# Mutating a minibinder against a DUF5808 domain-containing protein

The target is a DUF5808 domain-containing protein from an Actinomycetes bacterium.

Target sequence: MRRTNQLAAATAVALIGLAVLQERRKPPAQRSWHGHVLGFVPYDLRPPTVSRFRRAWWNPSDQRVFTERDFGVGWAVNLPSLVRFASEVLKAR

Starting minibinder: SAAEEIREEAEELGEDDEDIEVVLAALDAIEDGSPKLEKLLARKGPSSPSDIFILAAYKNGQRAPLLGLLRFLVAAKKAEKKSQ

Folding the sequences together gives this model.
Amino acid sequence: MRRTNQLAAATAVALIGLAVLQERRKPPAQRSWHGHVLGFVPYDLRPPTVSRFRRAWWNPSDQRVFTERDFGVGWAVNLPSLVRFASEVLKAR
Amino acid sequence: SAAEEIREEAEELGEDDEDIEVVLAALDAIEDGSPKLEKLLARKGPSSPSDIFILAAYKNGQRAPLLGLLRFLVAAKKAEKKSQ
């Protein structure tokens, strides 16, 4: 229930901390401030751009429902693809 | 592996839980293409947001976000039972 929101927030903070530590362990010239923690969870701590925002959250040509988040940790939801997927599932009723 | 860890934690919480049943079915689908996930969600109906996200990730072949979602759902269920 409401513990889910607390768990989600705590998880995000922990993963961001791990991502920052991972970047800081690199020599400054090698810090890209994007990549993956725990081997598979994407992160991107670069300043946000409209291009990355659109590619993550509103990219109609991308069939993936889940994209790498444009800023933060984890995945974003590609809204056009999610809506199409959900519509197809509801119509297949 | 991550999938094995998620499975072990889910089984500790009980396979009779509806949410855990979906998680275990999704893990089976990832490992060997088992039809249990799709059959379960077809019978249950894809009205829950987490069910839709699980199915979308699986059907689009997106293993990494699927495993992340499954791990989070198991952790959330574990936290819920611990508080009971």

All structures and binding outcomes here were computed, and none was measured.

## I52→K/F53→P

I52→K/F53→P scored far below the starting design, the initial template, and gave no reliable binding pose. Binder F53 had rested against target F66 and L82, while I52 grazed target F85. Proline probably disrupted helix 4 as well as removing an aromatic ring, and lysine put a charge beside a greasy surface. Either could have been responsible.

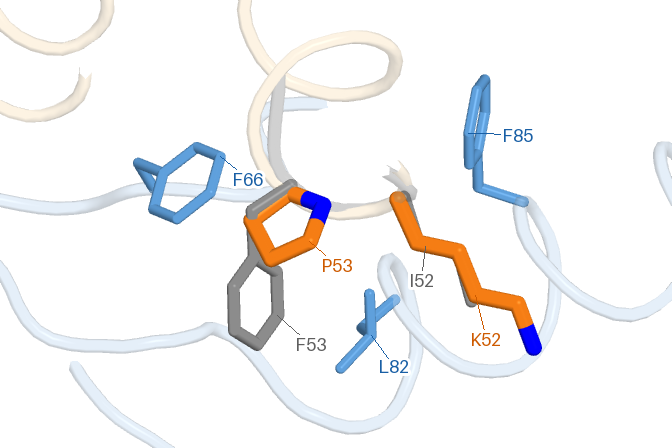
I52→K/F53→P laid onto the earlier pose near target F66, L82 and F85, with old side chains gray, new ones orange and target residues blue. Dashes in these pictures mark polar contacts in a single prediction; the text goes by what most predictions agree on, which may be fewer bonds.

## K59→R/P65→T

Predicted affinity fell sharply with K59→R/P65→T, and the binder could not be placed with confidence. Its K59 had lain against target F85, and its P65, in helix 5, against target F66 and W75. Proline rings stack well on aromatics, so threonine looked the likelier culprit, though the pairing left that open.

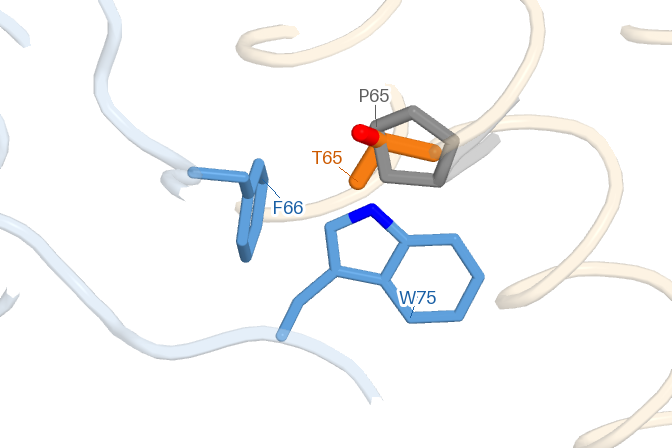
P65→T with target F66 and W75.

## A64→G

A64→G was predicted to bind worse. Both alanine and glycine only brushed target F40 and W75, but farther along helix 5, binder F72 lost contact with target T4. Glycine's flexibility may have loosened the helix.

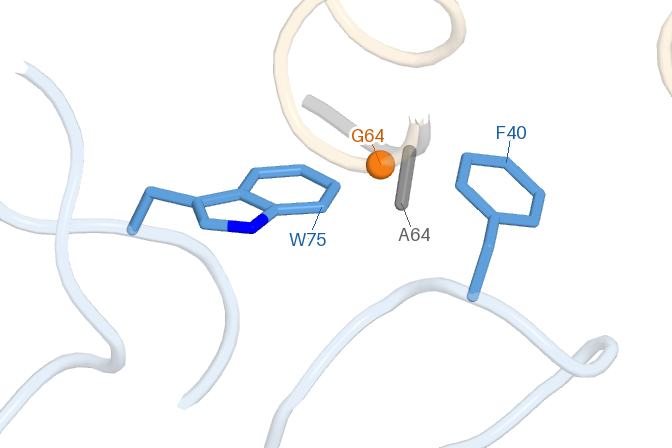
A64→G with target F40 and W75.

## F72→L/E80→R

The F72→L/E80→R candidate scored below the template. Binder F72 had covered T4, L7 and A8 on a target helix, whereas leucine held no lasting contact. The new R80 merely grazed target T4, which probably could not make up for the missing ring.

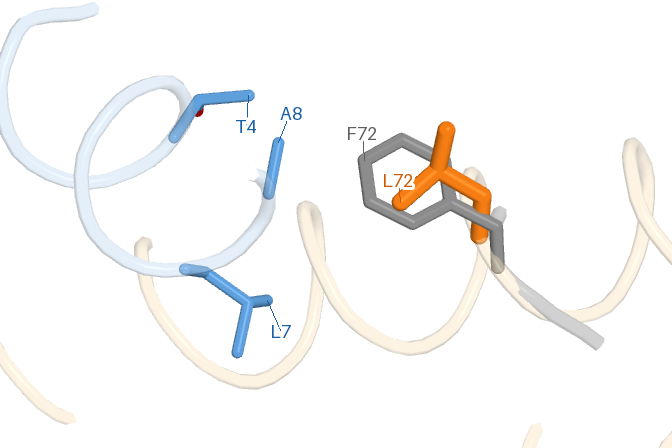
F72→L with target T4, L7 and A8.

## Q62→W

Q62→W was expected to hurt badly, leaving no dependable pose. From the loop between binder helices 4 and 5, Q62 had leaned on target R64 and F66 and hydrogen-bonded to the backbone of V65 and F66. A bulky indole presumably could not reproduce the fit of that slim amide.

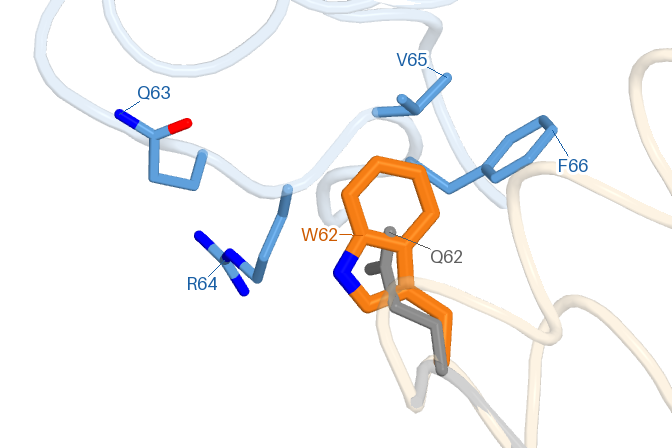
Q62→W laid onto the earlier pose beside target Q63, R64, V65 and F66.

## P65→W

With P65→W, the binder scored far below the template and again had no convincing pose. Proline's compact ring had nestled against target F66 and W75. Tryptophan may have been too large, but the earlier result with threonine suggested that proline's particular shape or rigidity mattered too.

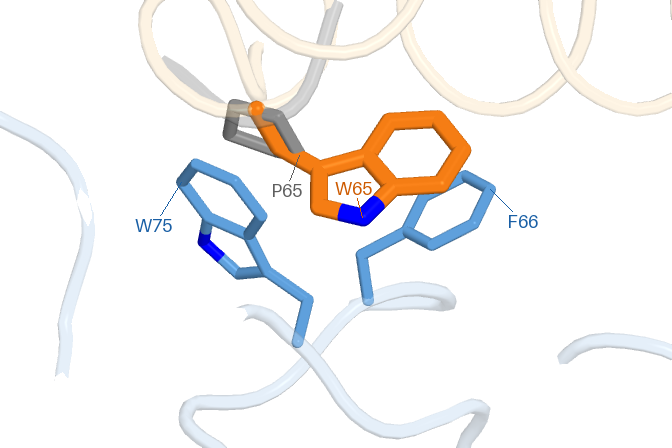
P65→W laid onto the earlier pose beside target F66 and W75.

## N60→Q

Predicted affinity rose greatly with N60→Q. The asparagine, in binder helix 4, had only skimmed target Q63, V65 and F85. Glutamine hydrogen-bonded to the backbone of Q63 and V65 and settled against R64 and V65. One extra methylene apparently brought the amide within reach of this target loop. This candidate became the template.

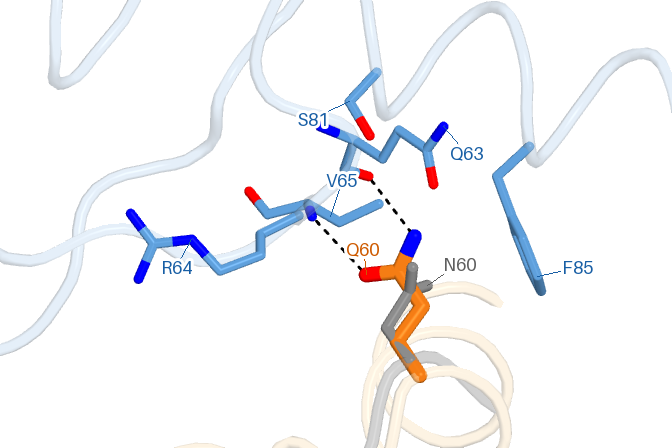
N60→Q with target Q63, R64, V65, S81 and F85.

## F53→A/A64→G

F53→A/A64→G was predicted to bind worse than the new template. Binder F53 had spanned target F66, V77 and L82, but alanine reached only F66. At position 64, packing against target F40 dwindled to a light touch. Since A64→G had already scored lower alone, the cost of losing the ring could not be separated out.

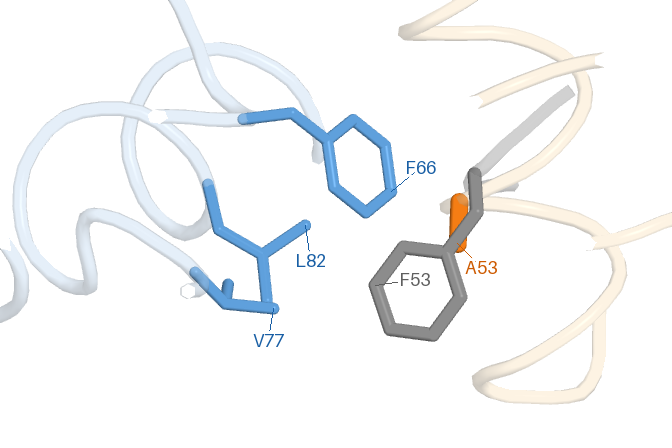
F53→A with target F66, V77 and L82.

## Q62→Y/A64→L

A large drop in predicted affinity followed Q62→Y/A64→L. Tyrosine lost the backbone hydrogen bonds of binder Q62 and only brushed target R64, F66 and W75, while leucine kept alanine's contact with target F40.

The neighbors shifted too. Binder Q60 traded its hydrogen bond to target Q63 for one to F66 and stopped packing against V65, and binder P65 left F66. New contacts from binder I52 and A56 did not compensate. Together with Q62→W, this suggested that aromatics suited position 62 poorly.

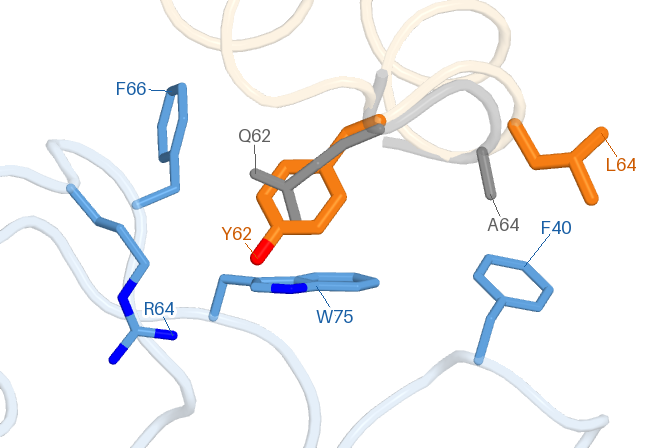
Q62→Y/A64→L with target F40, R64, F66 and W75, the old binder laid onto the new pose.

## F53→E/A79→I

F53→E/A79→I scored far below the template. Glutamate kept target F66 but gave up V77 and L82, and a carboxylate was probably unwelcome on that hydrophobic patch. In helix 5, isoleucine lost alanine's faint contact with target R3, as binder S83 lost its firmer one, so both mutations may have contributed.

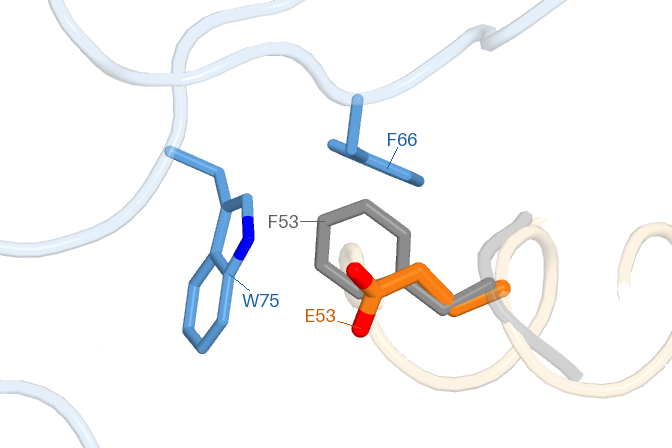
F53→E with target F66 and W75, the old binder laid onto the new pose.

## A56→L

Lengthening the side chain with A56→L was expected to hurt. Alanine had tucked against target V65 and F85, while leucine met F66 and F85. Binder Q60 gained contact with F85, but binder L55 lost it, and F53 came off target L82. The extra bulk seemed to nudge helix 4 out of place.

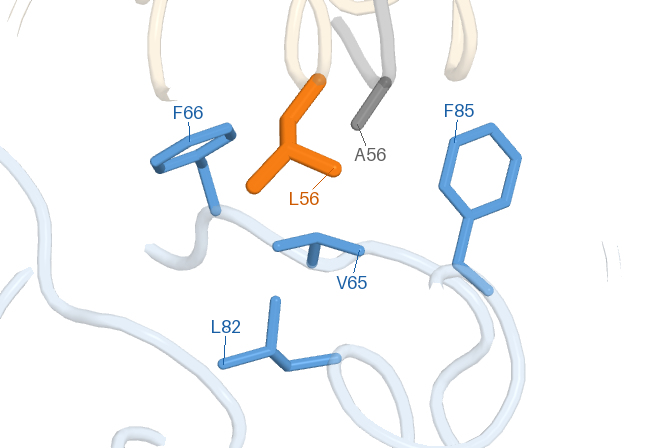
A56→L with target V65, F66, L82 and F85.

## F53→L/A57→N

F53→L/A57→N was predicted to bind much worse. Both new residues still met target F66, and binder L69 joined them, but leucine did not reach target V77 or L82. Binder Q62 also lost its hydrogen bond to target V65 and its packing on F66, and binder F72 slipped off target L7. Either the missing ring or a larger, polar residue at 57 could have unsettled the interface.

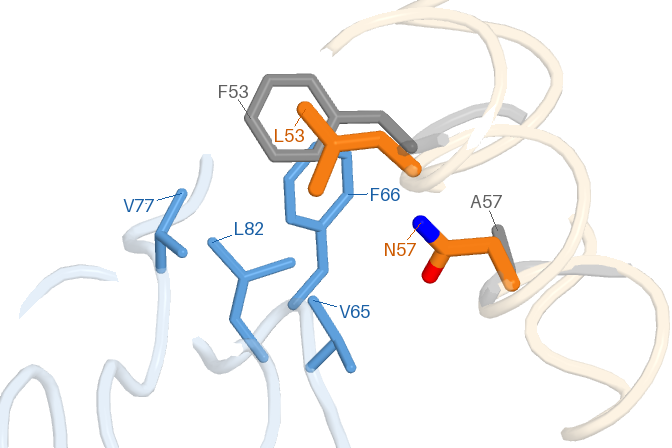
F53→L/A57→N with target V65, F66, V77 and L82.

## I52→F/R71→M

I52→F/R71→M scored above the template. Where isoleucine had grazed target L82 and F85, phenylalanine lay firmly against both and against A86. Binder R71 had made no stable contact, but methionine met target F40, as binder L67 now did, although binder S83 left target R3. Both mutations added hydrophobic packing, so either may have supplied the gain. The pair was carried forward.

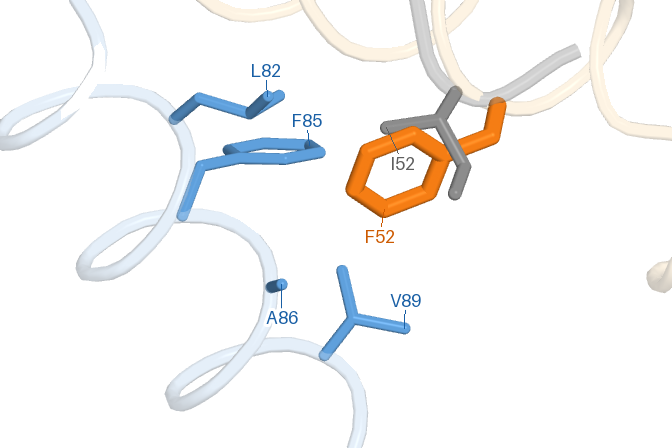
I52→F with target L82, F85, A86 and V89.

## P46→V/L70→A

Predicted affinity increased with P46→V/L70→A. Binder P46, in a loop, had just brushed target R93, and valine held no steady contact. Position 70, in helix 5, had none before or after. Binder A2, in helix 1, newly reached target F40, but the mutated residues' own contacts did not explain the result. This candidate became the template.

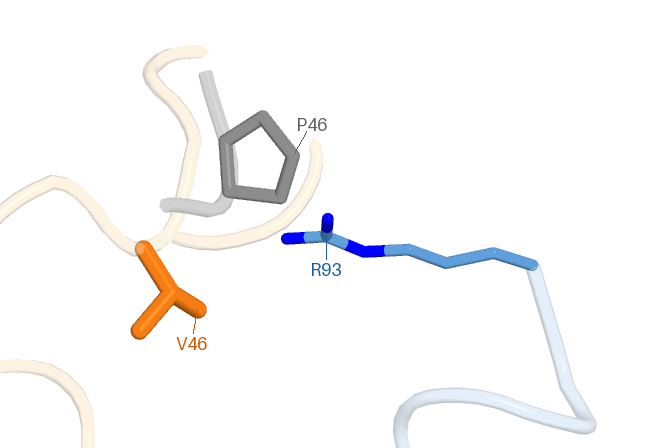
P46→V with target R93.

## A64→W

A64→W left predicted affinity about the same, so it was not kept. Tryptophan pressed against target F40, which alanine had only skimmed. Binder I6 also gained F40 and F53 regained target L82, but binder M71 lost F40 and A2 moved from it to target L38. The gains and losses apparently cancelled.

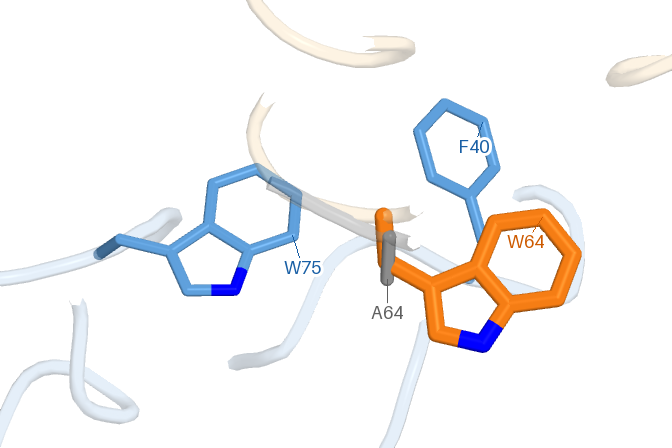
A64→W with target F40 and W75.

## A2→P/K59→R

A2→P/K59→R scored roughly level with the template, which stayed in place. Proline met target L38 instead of F40, and arginine lay against target F85 as lysine had. Binder I6, F53 and A64 picked up target F40, L82 and W75, respectively, while binder Q62 lost its hydrogen bond to target V65. Tolerance of arginine here cast more suspicion on P65→T in the earlier pair, although the templates differed.

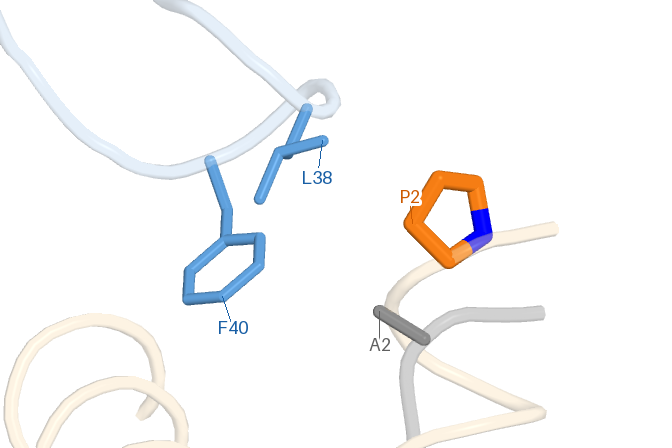
A2→P with target L38 and F40.

## The best design and what the predictions favor

The best design carried P46→V/I52→F/N60→Q/L70→A/R71→M. It was predicted to bind far better than the start, with a confidently modelled interface.

Final sequence: SAAEEIREEAEELGEDDEDIEVVLAALDAIEDGSPKLEKLLARKGVSSPSDFFILAAYKQGQRAPLLGLAMFLVAAKKAEKKSQ

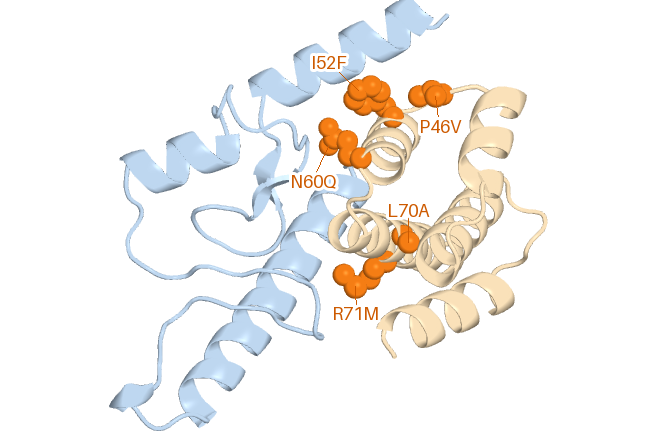
The whole final complex, with the target pale blue, the binder pale orange and side chains that differ from the start as orange spheres.

The predictions favored glutamines at binder positions 60 and 62, hydrogen-bonding to the target backbone at Q63, V65 and F66. N60→Q was the only gain traced to a single mutation. Next to these, binder P65 fitted against target F66 and W75.

Hydrophobic packing carried the rest. On helix 4, the favored arrangement put F52 against target L82, F85 and A86, F53 against F66, and small alanines at 56 and 57, with lysine or arginine at 59 along F85. On helix 5, F72 covered target T4, L7 and A8, while L67 and M71 joined binder A2 around target F40. Most of these preferences rested on paired mutations or on contacts alone, so they were less certain.

The predictions argued against asparagine at 60, aromatics at 62, replacing P65, leucine at 56 and glycine at 64. Every candidate lacking F53 or F72 also scored lower, though each carried a second mutation.